Mutating a minibinder against a RidA family protein

The surface this binder covered lay along a helix of the target and the loops beside it, where greasy side chains sat among many acidic ones. The target was a RidA family protein from an unclassified Haladaptatus, and the binder was an 88-residue minibinder that faced it mainly with two helices.

Target sequence: MKKTVIAPEESDMDSEIIDTTASSLGVVTHHETYREVTLSGLAWPEDDTAPEQVRTLLGFVQMVFDDILDATLDDITHTTFYVRDDALTPVSRTAIHEVRHEFFSLPHFPASTMVGMSNLALPGALVELQIEATIPEDGWDVETVELPEVAE

Starting binder: SSSSIIQFLLAALLRAAKDDPEKAERLLRYALSFFGKYAESSGGDAEIKASSPSLTIYLRLDRRERKVKATTVSSDGSERVRTLRLRD

Here is the predicted structure of the unmutated complex.
């Protein structure tokens, strides 16, 4: 079974140096008719607000799927948003949800988790985004199951 | 240290440069755009170098002209330059 590891530049490959980085940027597992993708958590502290950081992160993820993986955002099955507690306000939460609708469309909205955190690893980061995806060779056959109106 | 996003783009660019120059160009423009935002926020000197046996890439901030510059150097020594104007 083939695994593709997305890592920093190979010219810096020394096992002792690699230990200081401790992870790859992403891993692709190749199956006969599909690929599975896990990206390391992404952060972009250069934007001032959590919704702006989310927009930049999702734009980057879109480029990775389109241009690196020969895939689309429709292949994402789960998004996890780790948000600093002081940035997870009702206004920011609503704005983040609006940003997500700029990138995902029916019927392919991924499953999602959003959780507040006291700290993130990268200084200045208000959000860290983790991505999991399945990339079928022949695309998706999608079935939508609607929940009853009385569901909470 | 450089952002993992910029490192990701540079790694992908170095791989694409061998076989897909159109994709490599798109990745270079993405890398330059993200580097511009990174360089603006850092407040100091900003330069990143990434290399493979066939290609070396320099990303550099020009504070006087408010531009970020990407210089690529092929194994034969030929150079190509791209610039992006910084925004307010």
């Amino acid at each position: 079974m083939k695994k593709t590891v997305i890592a920093p530049e190979e010219s810096d490959m020394d096992s002792e140096i690699i230990d200081t980085t401790a992870s790859s940027l992403g891993v692709v597992t190749h199956h006969e008719t599909y690929r599975e993708v896990t990206l390391s958590g992404l952060a972009w502290p250069e934007d001032d607000t959590a919704p702006e950081q989310v927009r930049t992160l999702l734009g980057f993820v879109q480029m990775v799927f389109d241009d690196i993986l020969d895939a689309t955002l429709d292949d994402i099955t789960h998004t996890t948003f780790y948000v600093r507690d002081d940035a997870l306000t009702p206004v920011s939460r609503t704005a983040i949800h609006e940003v997500r609708h700029e990138f995902f469309s029916l019927p392919h909205f991924p499953a999602s988790t959003m959780v507040g955190m006291s700290n993130l690893a990268l200084p200045g980061a208000l959000v860290e985004l983790q991505i999991e995806a399945t990339i079928p060779e022949d695309g998706w056959d999608v079935e939508t199951v609607e929940l009853p109106e009385v569901a909470e | 240290s450089s952002s993992s996003i910029i490192q990701f783009l540079l790694a992908a660019l170095l791989r694409a440069a061998k076989d897909d120059p159109e994709k490599a160009e798109r990745l270079l423009r993405y890398a330059l755009s993200f580097f511009g935002k990174y360089a603006e926020s850092s407040g100091g000197d900003a330069e990143i170098k990434a290399s493979s046996p066939s290609l070396t890439i320099y990303l550099r901030l020009d504070r006087r002209e408010r531009k970020v510059k990407a210089t690529t150097v092929s194994s034969d020594g030929s150079e190509r330059v791209r610039t992006l104007r910084l925004r307010d």

Every structure and outcome here came from a computer prediction, and none from a lab measurement. Each mutant was built on and compared with the reference, meaning the best design up to that point.

K23N+Y30Q changed two residues on the binder's second helix. Both had hydrogen-bonded to the target's D67, K23 through that residue's backbone, and Y30 had also packed against the target's M63. The variant's predicted affinity fell sharply, and no reliable bound structure emerged. The shorter side chains may have fallen short of their partners, though either mutation could have been responsible.

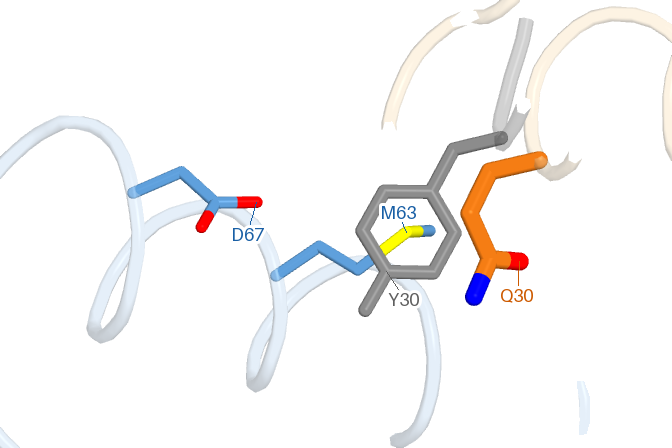
Y30Q beside the target's M63 and D67, with the old side chain in gray, the new one in orange and target residues in blue. Throughout, dashed lines are the polar contacts of just the one model drawn; a bond that most other predictions lack is treated as absent in the text.

In I5T+F8W+Y38E, the binder's I5 had rested on the target's W44 and F60, F8 had nestled among its I6, L25, L39, F60, V64 and I68, and Y38 had grazed its W44 and E46. The combination greatly weakened modelled binding, leaving the binder's placement uncertain. A polar threonine on a greasy patch, an oversized ring in a pocket and an acid near another acid were all plausible causes.

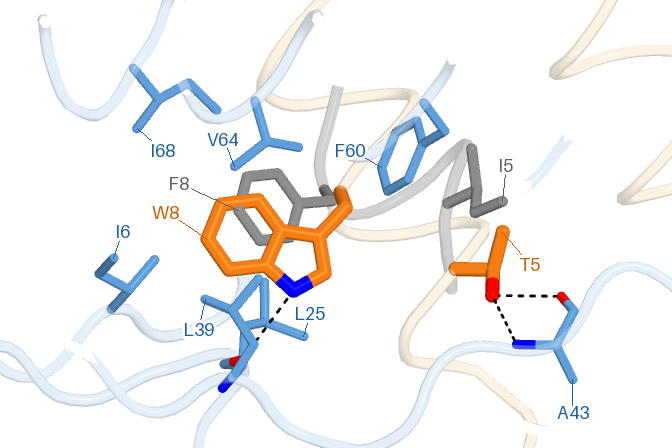
F8W and I5T among the target's I6, L25, L39, F60, V64 and I68.

S4A+I48L+Y58T replaced a serine that had brushed the target's L25 and two strand residues with no consistent target contact. It improved predicted binding and became the reference. The binder shifted: L48 met the target's I17, L14 reached its M13, and S51 made a backbone hydrogen bond with its D14, while Y30 lost its hydrogen bond. Closer engagement of that target loop may have helped, but no single mutation could be credited.

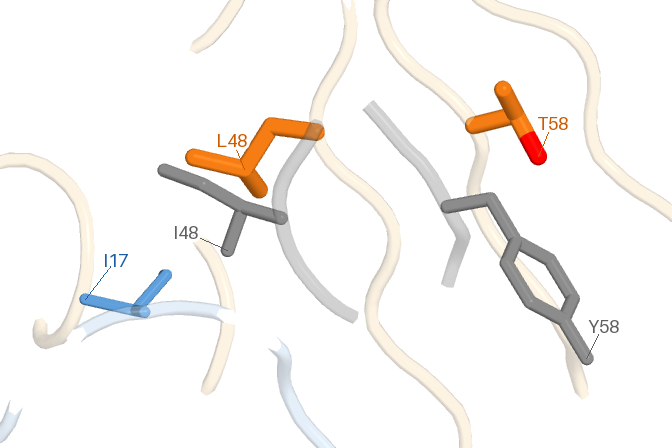
I48L and Y58T, shown with the target's I17.

Y38F removed the hydroxyl from a binder ring that now lay against the target's E46. With this mutation, the binder was predicted to hold on about as before, so the reference stayed. The complex rearranged and F38 settled on the target's I17 and I18, but the binder's I5 left the target's W44. Gains and losses seemed to cancel.

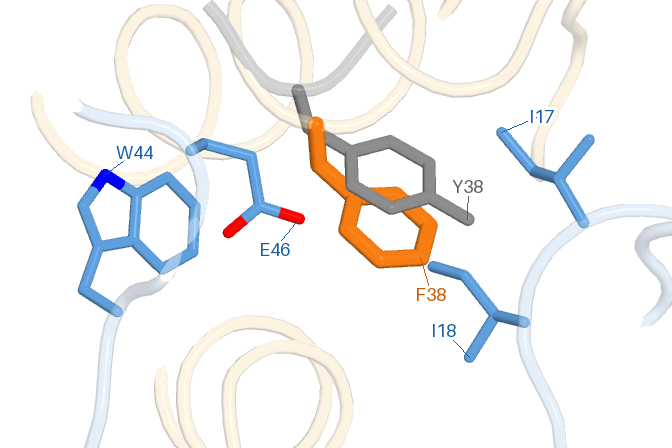
Y38F with the target's I17, I18, W44 and E46.

L10G+L14M+L27I altered three binder leucines: L14 had packed on the target's M13, while L10 and L27 had skimmed its I17 and M63, respectively. Computed affinity decreased. I27 met the target's D67, but M14 found no lasting partner. That lost packing, or a flexible glycine loosening the first helix, may have outweighed a new salt bridge from the binder's K23 to the target's D70.

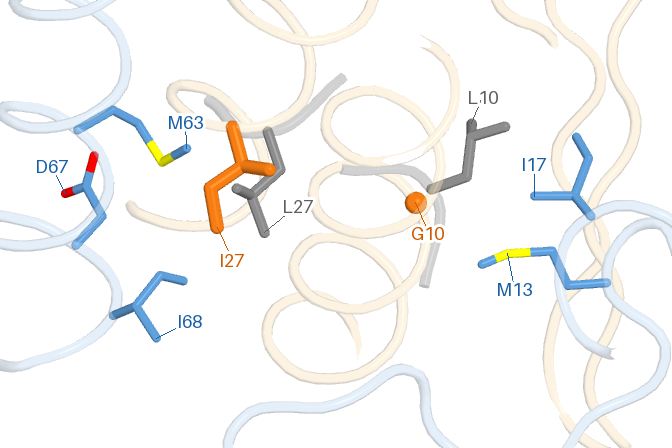
L27I and L10G near the target's M13, I17, M63 and D67.

S1Q+A12G+L14M again replaced the leucine on the target's M13, along with S1, which had no regular partner, and A12, which just reached the target's I68. These mutations weakened predicted binding to the target. In a shifted complex, Q1 touched the target's L122 and M14 its E9, and the backbone bond to its D14 disappeared. This mutant and the previous one both paired L14M with a helix glycine, so the two suspects could not be separated.

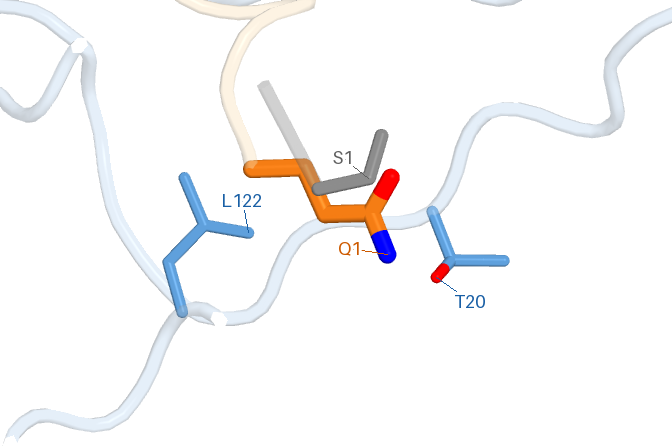
S1Q with the target's T20 and L122.

S3I+L10Y enlarged two binder residues that had only glanced off the target's I17. The pair reduced binding in the model. I3 packed on that isoleucine and Y10 on the target's M13, but the binder's L14 lost M13 and the backbone bond to the target's D14 broke. The added bulk may have displaced the loop from a better arrangement.

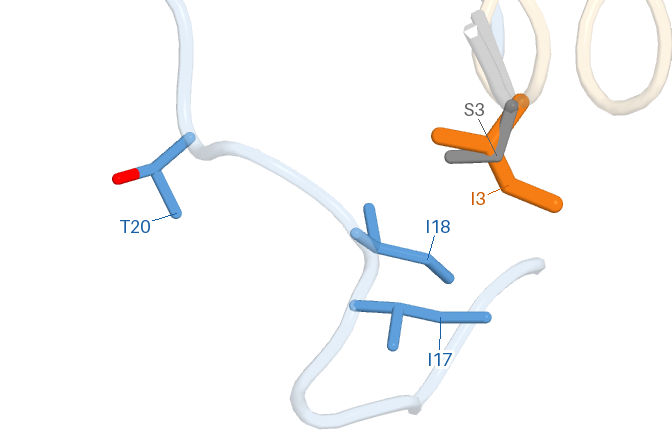
S3I beside the target's I17, I18 and T20.

In S1R+Q7V+L9W, the binder's S1 had been free, Q7 had lain on the target's I17 and I18, and L9 on its F60 and M63. Carrying all three, the binder was expected to bind more loosely. Yet R1 formed a salt bridge with the target's D19, V7 touched its P8 and I18, and W9 kept the leucine's partners. The contacts offered no clear explanation.

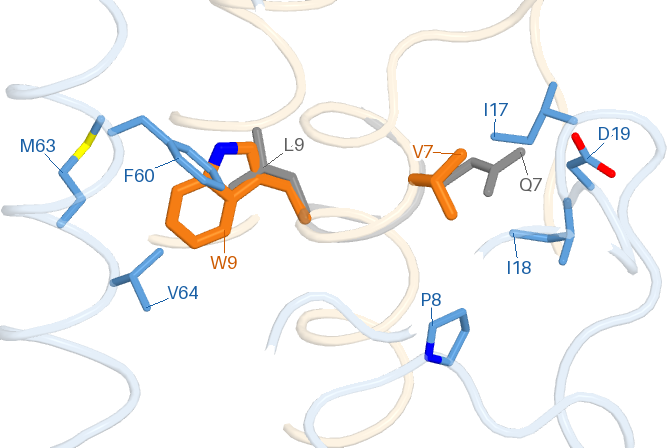
Q7V and L9W with the target's P8, I17, I18, F60 and M63.

S2G+R26Y swapped a binder serine without a steady partner and an arginine that had formed a salt bridge with the target's D67. Predicted affinity dropped steeply, and the model could not place the binder with confidence. Tyrosine cannot supply the positive charge, which was the likelier problem, although the glycine was never tested separately.

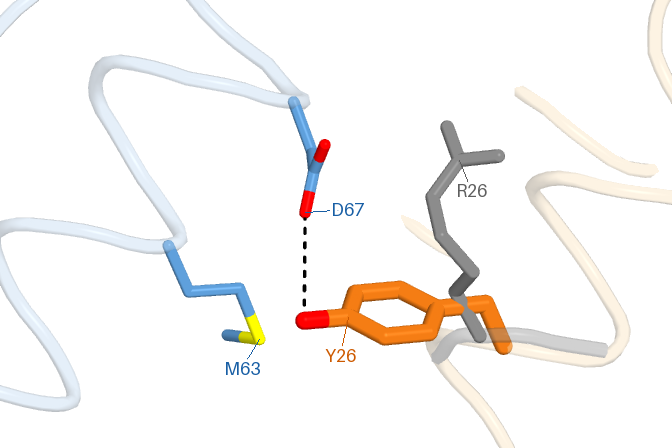
R26Y next to the target's M63 and D67.

F34W enlarged a binder ring that had packed against the target's W44, T56 and F60. This one mutation severely weakened computed binding, and no dependable complex resulted. Phenylalanine probably filled the space already, leaving no room for tryptophan's second ring.

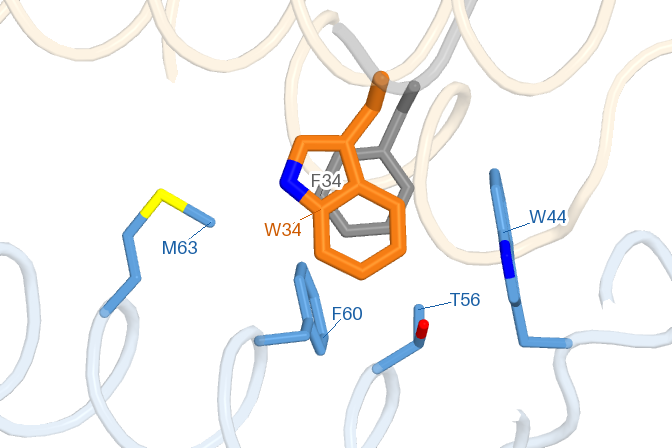
F34W among the target's W44, T56, F60 and M63.

S2A+I6V+Y38M changed the binder's unengaged S2, its I6, which had contacted the target's W44, and its Y38, which had lain on the target's E46. The set had little effect on predicted binding and was not kept. V6 lost contact, A2 brushed the target's I18, and M38 stayed on E46. As with Y38F, the tyrosine looked replaceable. The backbone bond to the target's D14 also vanished, suggesting that it was not essential.

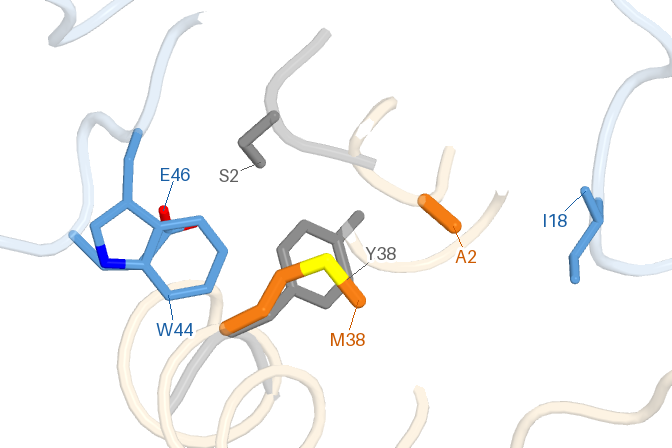
S2A and Y38M with the target's I18, W44 and E46, the old binder overlaid on the new pose.

In R15E+S41P, the binder's R15 had made slight contact with the target's A7, and S41 with its E46. With these substitutions, the modelled grip loosened. Neither new residue held a contact, and the binder moved, losing packing on the target's M13, I17 and E46. Charge reversal near an acidic surface could have contributed, as could a proline distorting the second helix.

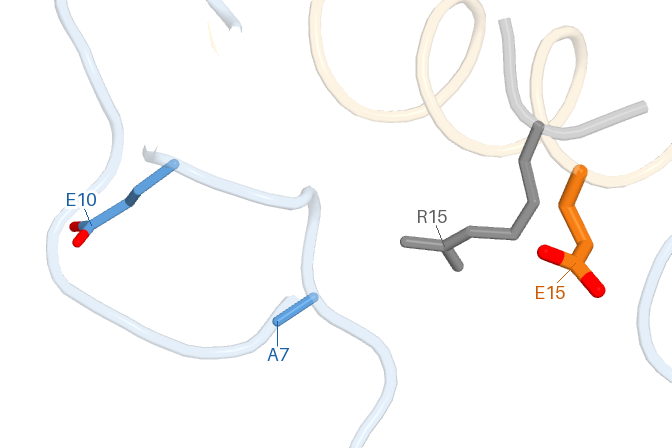
R15E near the target's A7 and E10.

S3P+I5M changed the start of the binder's first helix, where S3 had grazed the target's I17 and I5 had sat on its W44 and F60. Predicted affinity increased, and this mutant became the reference. P3 packed on the target's I18, while M5 kept both of the isoleucine's partners and added the target's L42 and L57. Flexible methionine may have reached deeper into the hydrophobic patch, and proline is often comfortable in a helix's first turn, but their contributions were not separated.

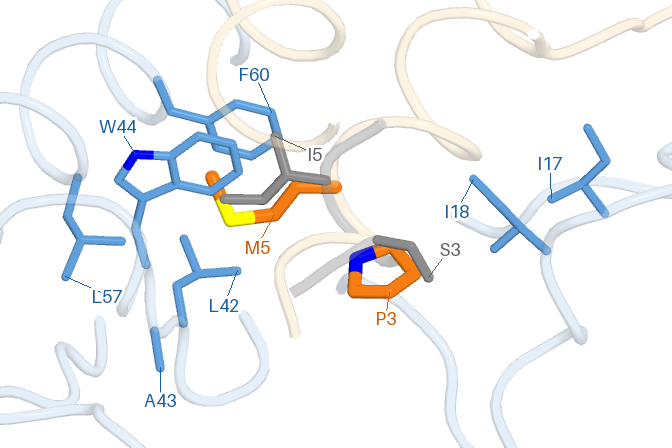
I5M and S3P with the target's I18, L42, W44, L57 and F60.

S41K replaced a binder serine that by now packed against the target's E46. It strengthened predicted binding to the target and was carried forward. K41 kept that contact and added a salt bridge to the target's D48. A long, positive side chain apparently suited this acidic loop.

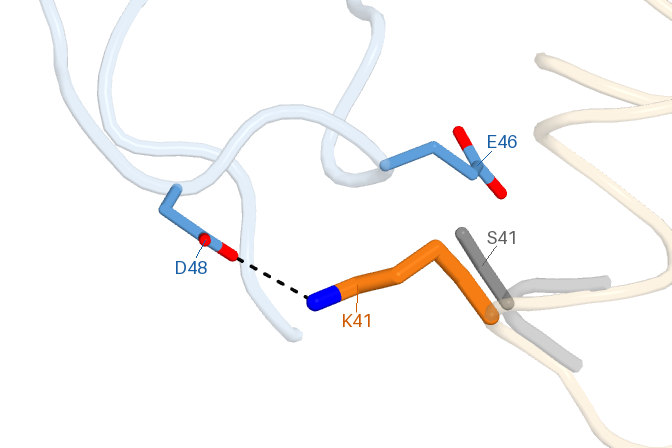
S41K beside the target's E46 and D48.

A11E put an acid where the binder's alanine had touched the target's P8. Modelled binding was essentially unaffected, and the reference stood. E11 lay against the target's S11 and M13 instead, apparently an even trade.

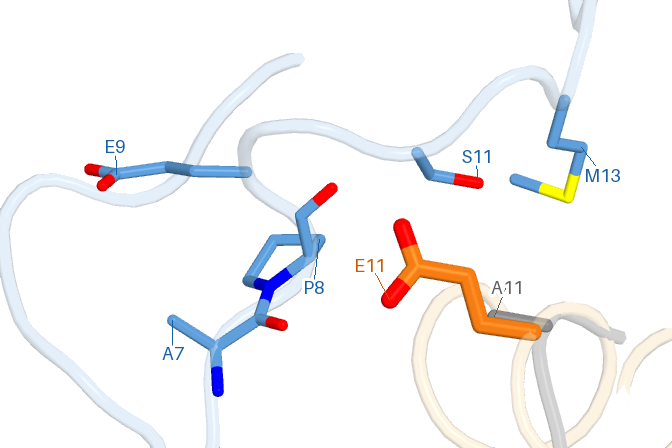
A11E with the target's P8, S11 and M13.

Y30L exchanged the binder ring resting on the target's M63 for a smaller hydrophobic group. The resulting binder was predicted to bind about as tightly, and it was not adopted. L30 still packed on M63, now joined by the binder's F8, suggesting that this spot did not require an aromatic ring.

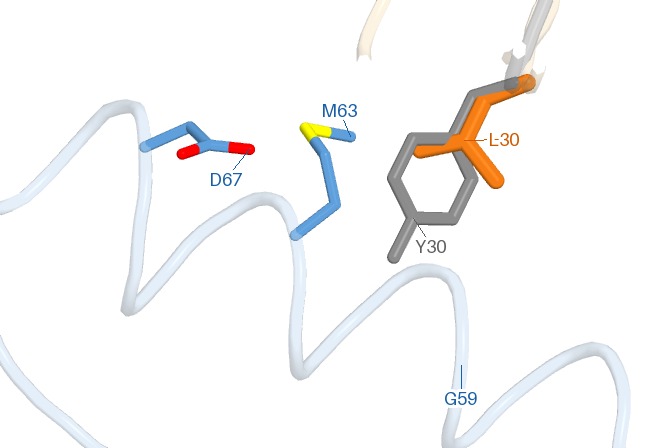
Y30L near the target's G59, M63 and D67.

In A11E+Y30N+K37R, the binder's A11 had contacted the target's P8, Y30 its M63, and K37 its W44 and E46. Computed affinity decreased markedly. E11 and N30 kept their partners, and R37 exchanged the target's E46 for a salt bridge to its D47 and a hydrogen bond to its T56, while the binder's L27 lost M63. Since A11E alone had been neutral, suspicion fell on the other two. Poorer hydrophobic cover of M63 would fit the results with glutamine and leucine at position 30, but K37R could not be cleared.

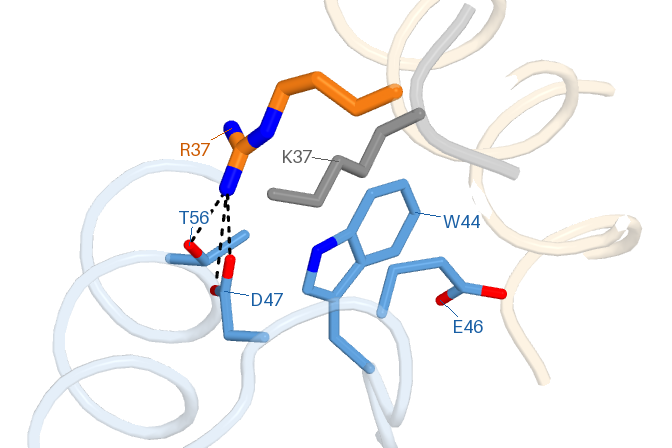
K37R with the target's W44, E46, D47 and T56.

S51T added a methyl group to a binder strand residue that had lightly touched the target's D12, M13 and D14. It left predicted binding about the same and was not retained. T51 only brushed D12, consistent with a peripheral position.

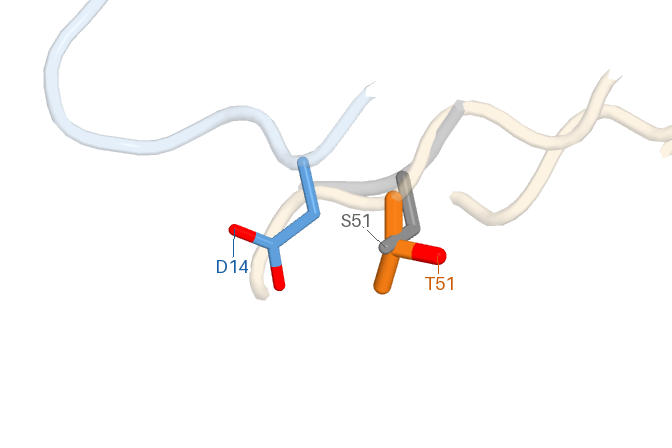
S51T beside the target's D14.

The best design overall was therefore the S41K mutant, which carried S3P+S4A+I5M+S41K+I48L+Y58T. It had a confidently modelled interface and was predicted to bind far better than the starting binder.

Final binder: SSPAMIQFLLAALLRAAKDDPEKAERLLRYALSFFGKYAEKSGGDAELKASSPSLTITLRLDRRERKVKATTVSSDGSERVRTLRLRD

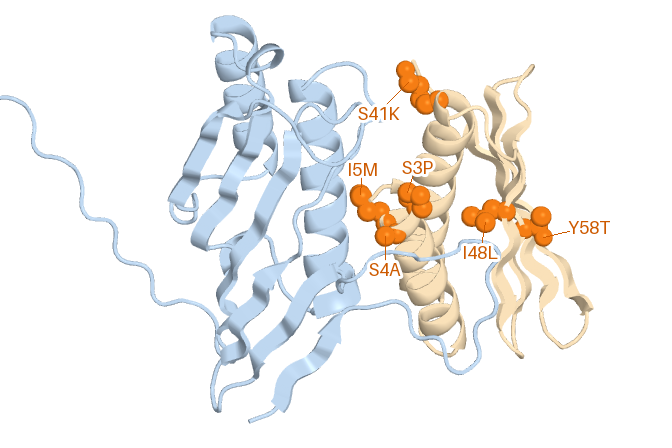
The whole final complex, with the target in pale blue, the binder in pale orange and side chains that differ from the start as orange spheres.

Taken together, the predictions favored a well-fitted hydrophobic center: the binder's M5, F8, L9 and F34 around the target's F60, with M5 and F34 also covering its W44. Tyrosine or leucine served at binder position 30 against the target's M63, while the binder's L14 and L48 met the target's M13 and I17. At the edges, the predictions favored positive side chains, with K23 and R26 at the target's D67, and K37 and K41 at the acidic loop holding its E46 and D48. Binder positions 11, 38 and 51 tolerated the substitutions tested singly.

The clearest thing to avoid was tryptophan at binder position 34. On the weaker evidence of combined mutations, the predictions also disfavored tryptophan at 8 or 9, polar residues at 5 or 30, glycine within the first helix, proline at 41, and removing positive charges that faced the target's acids.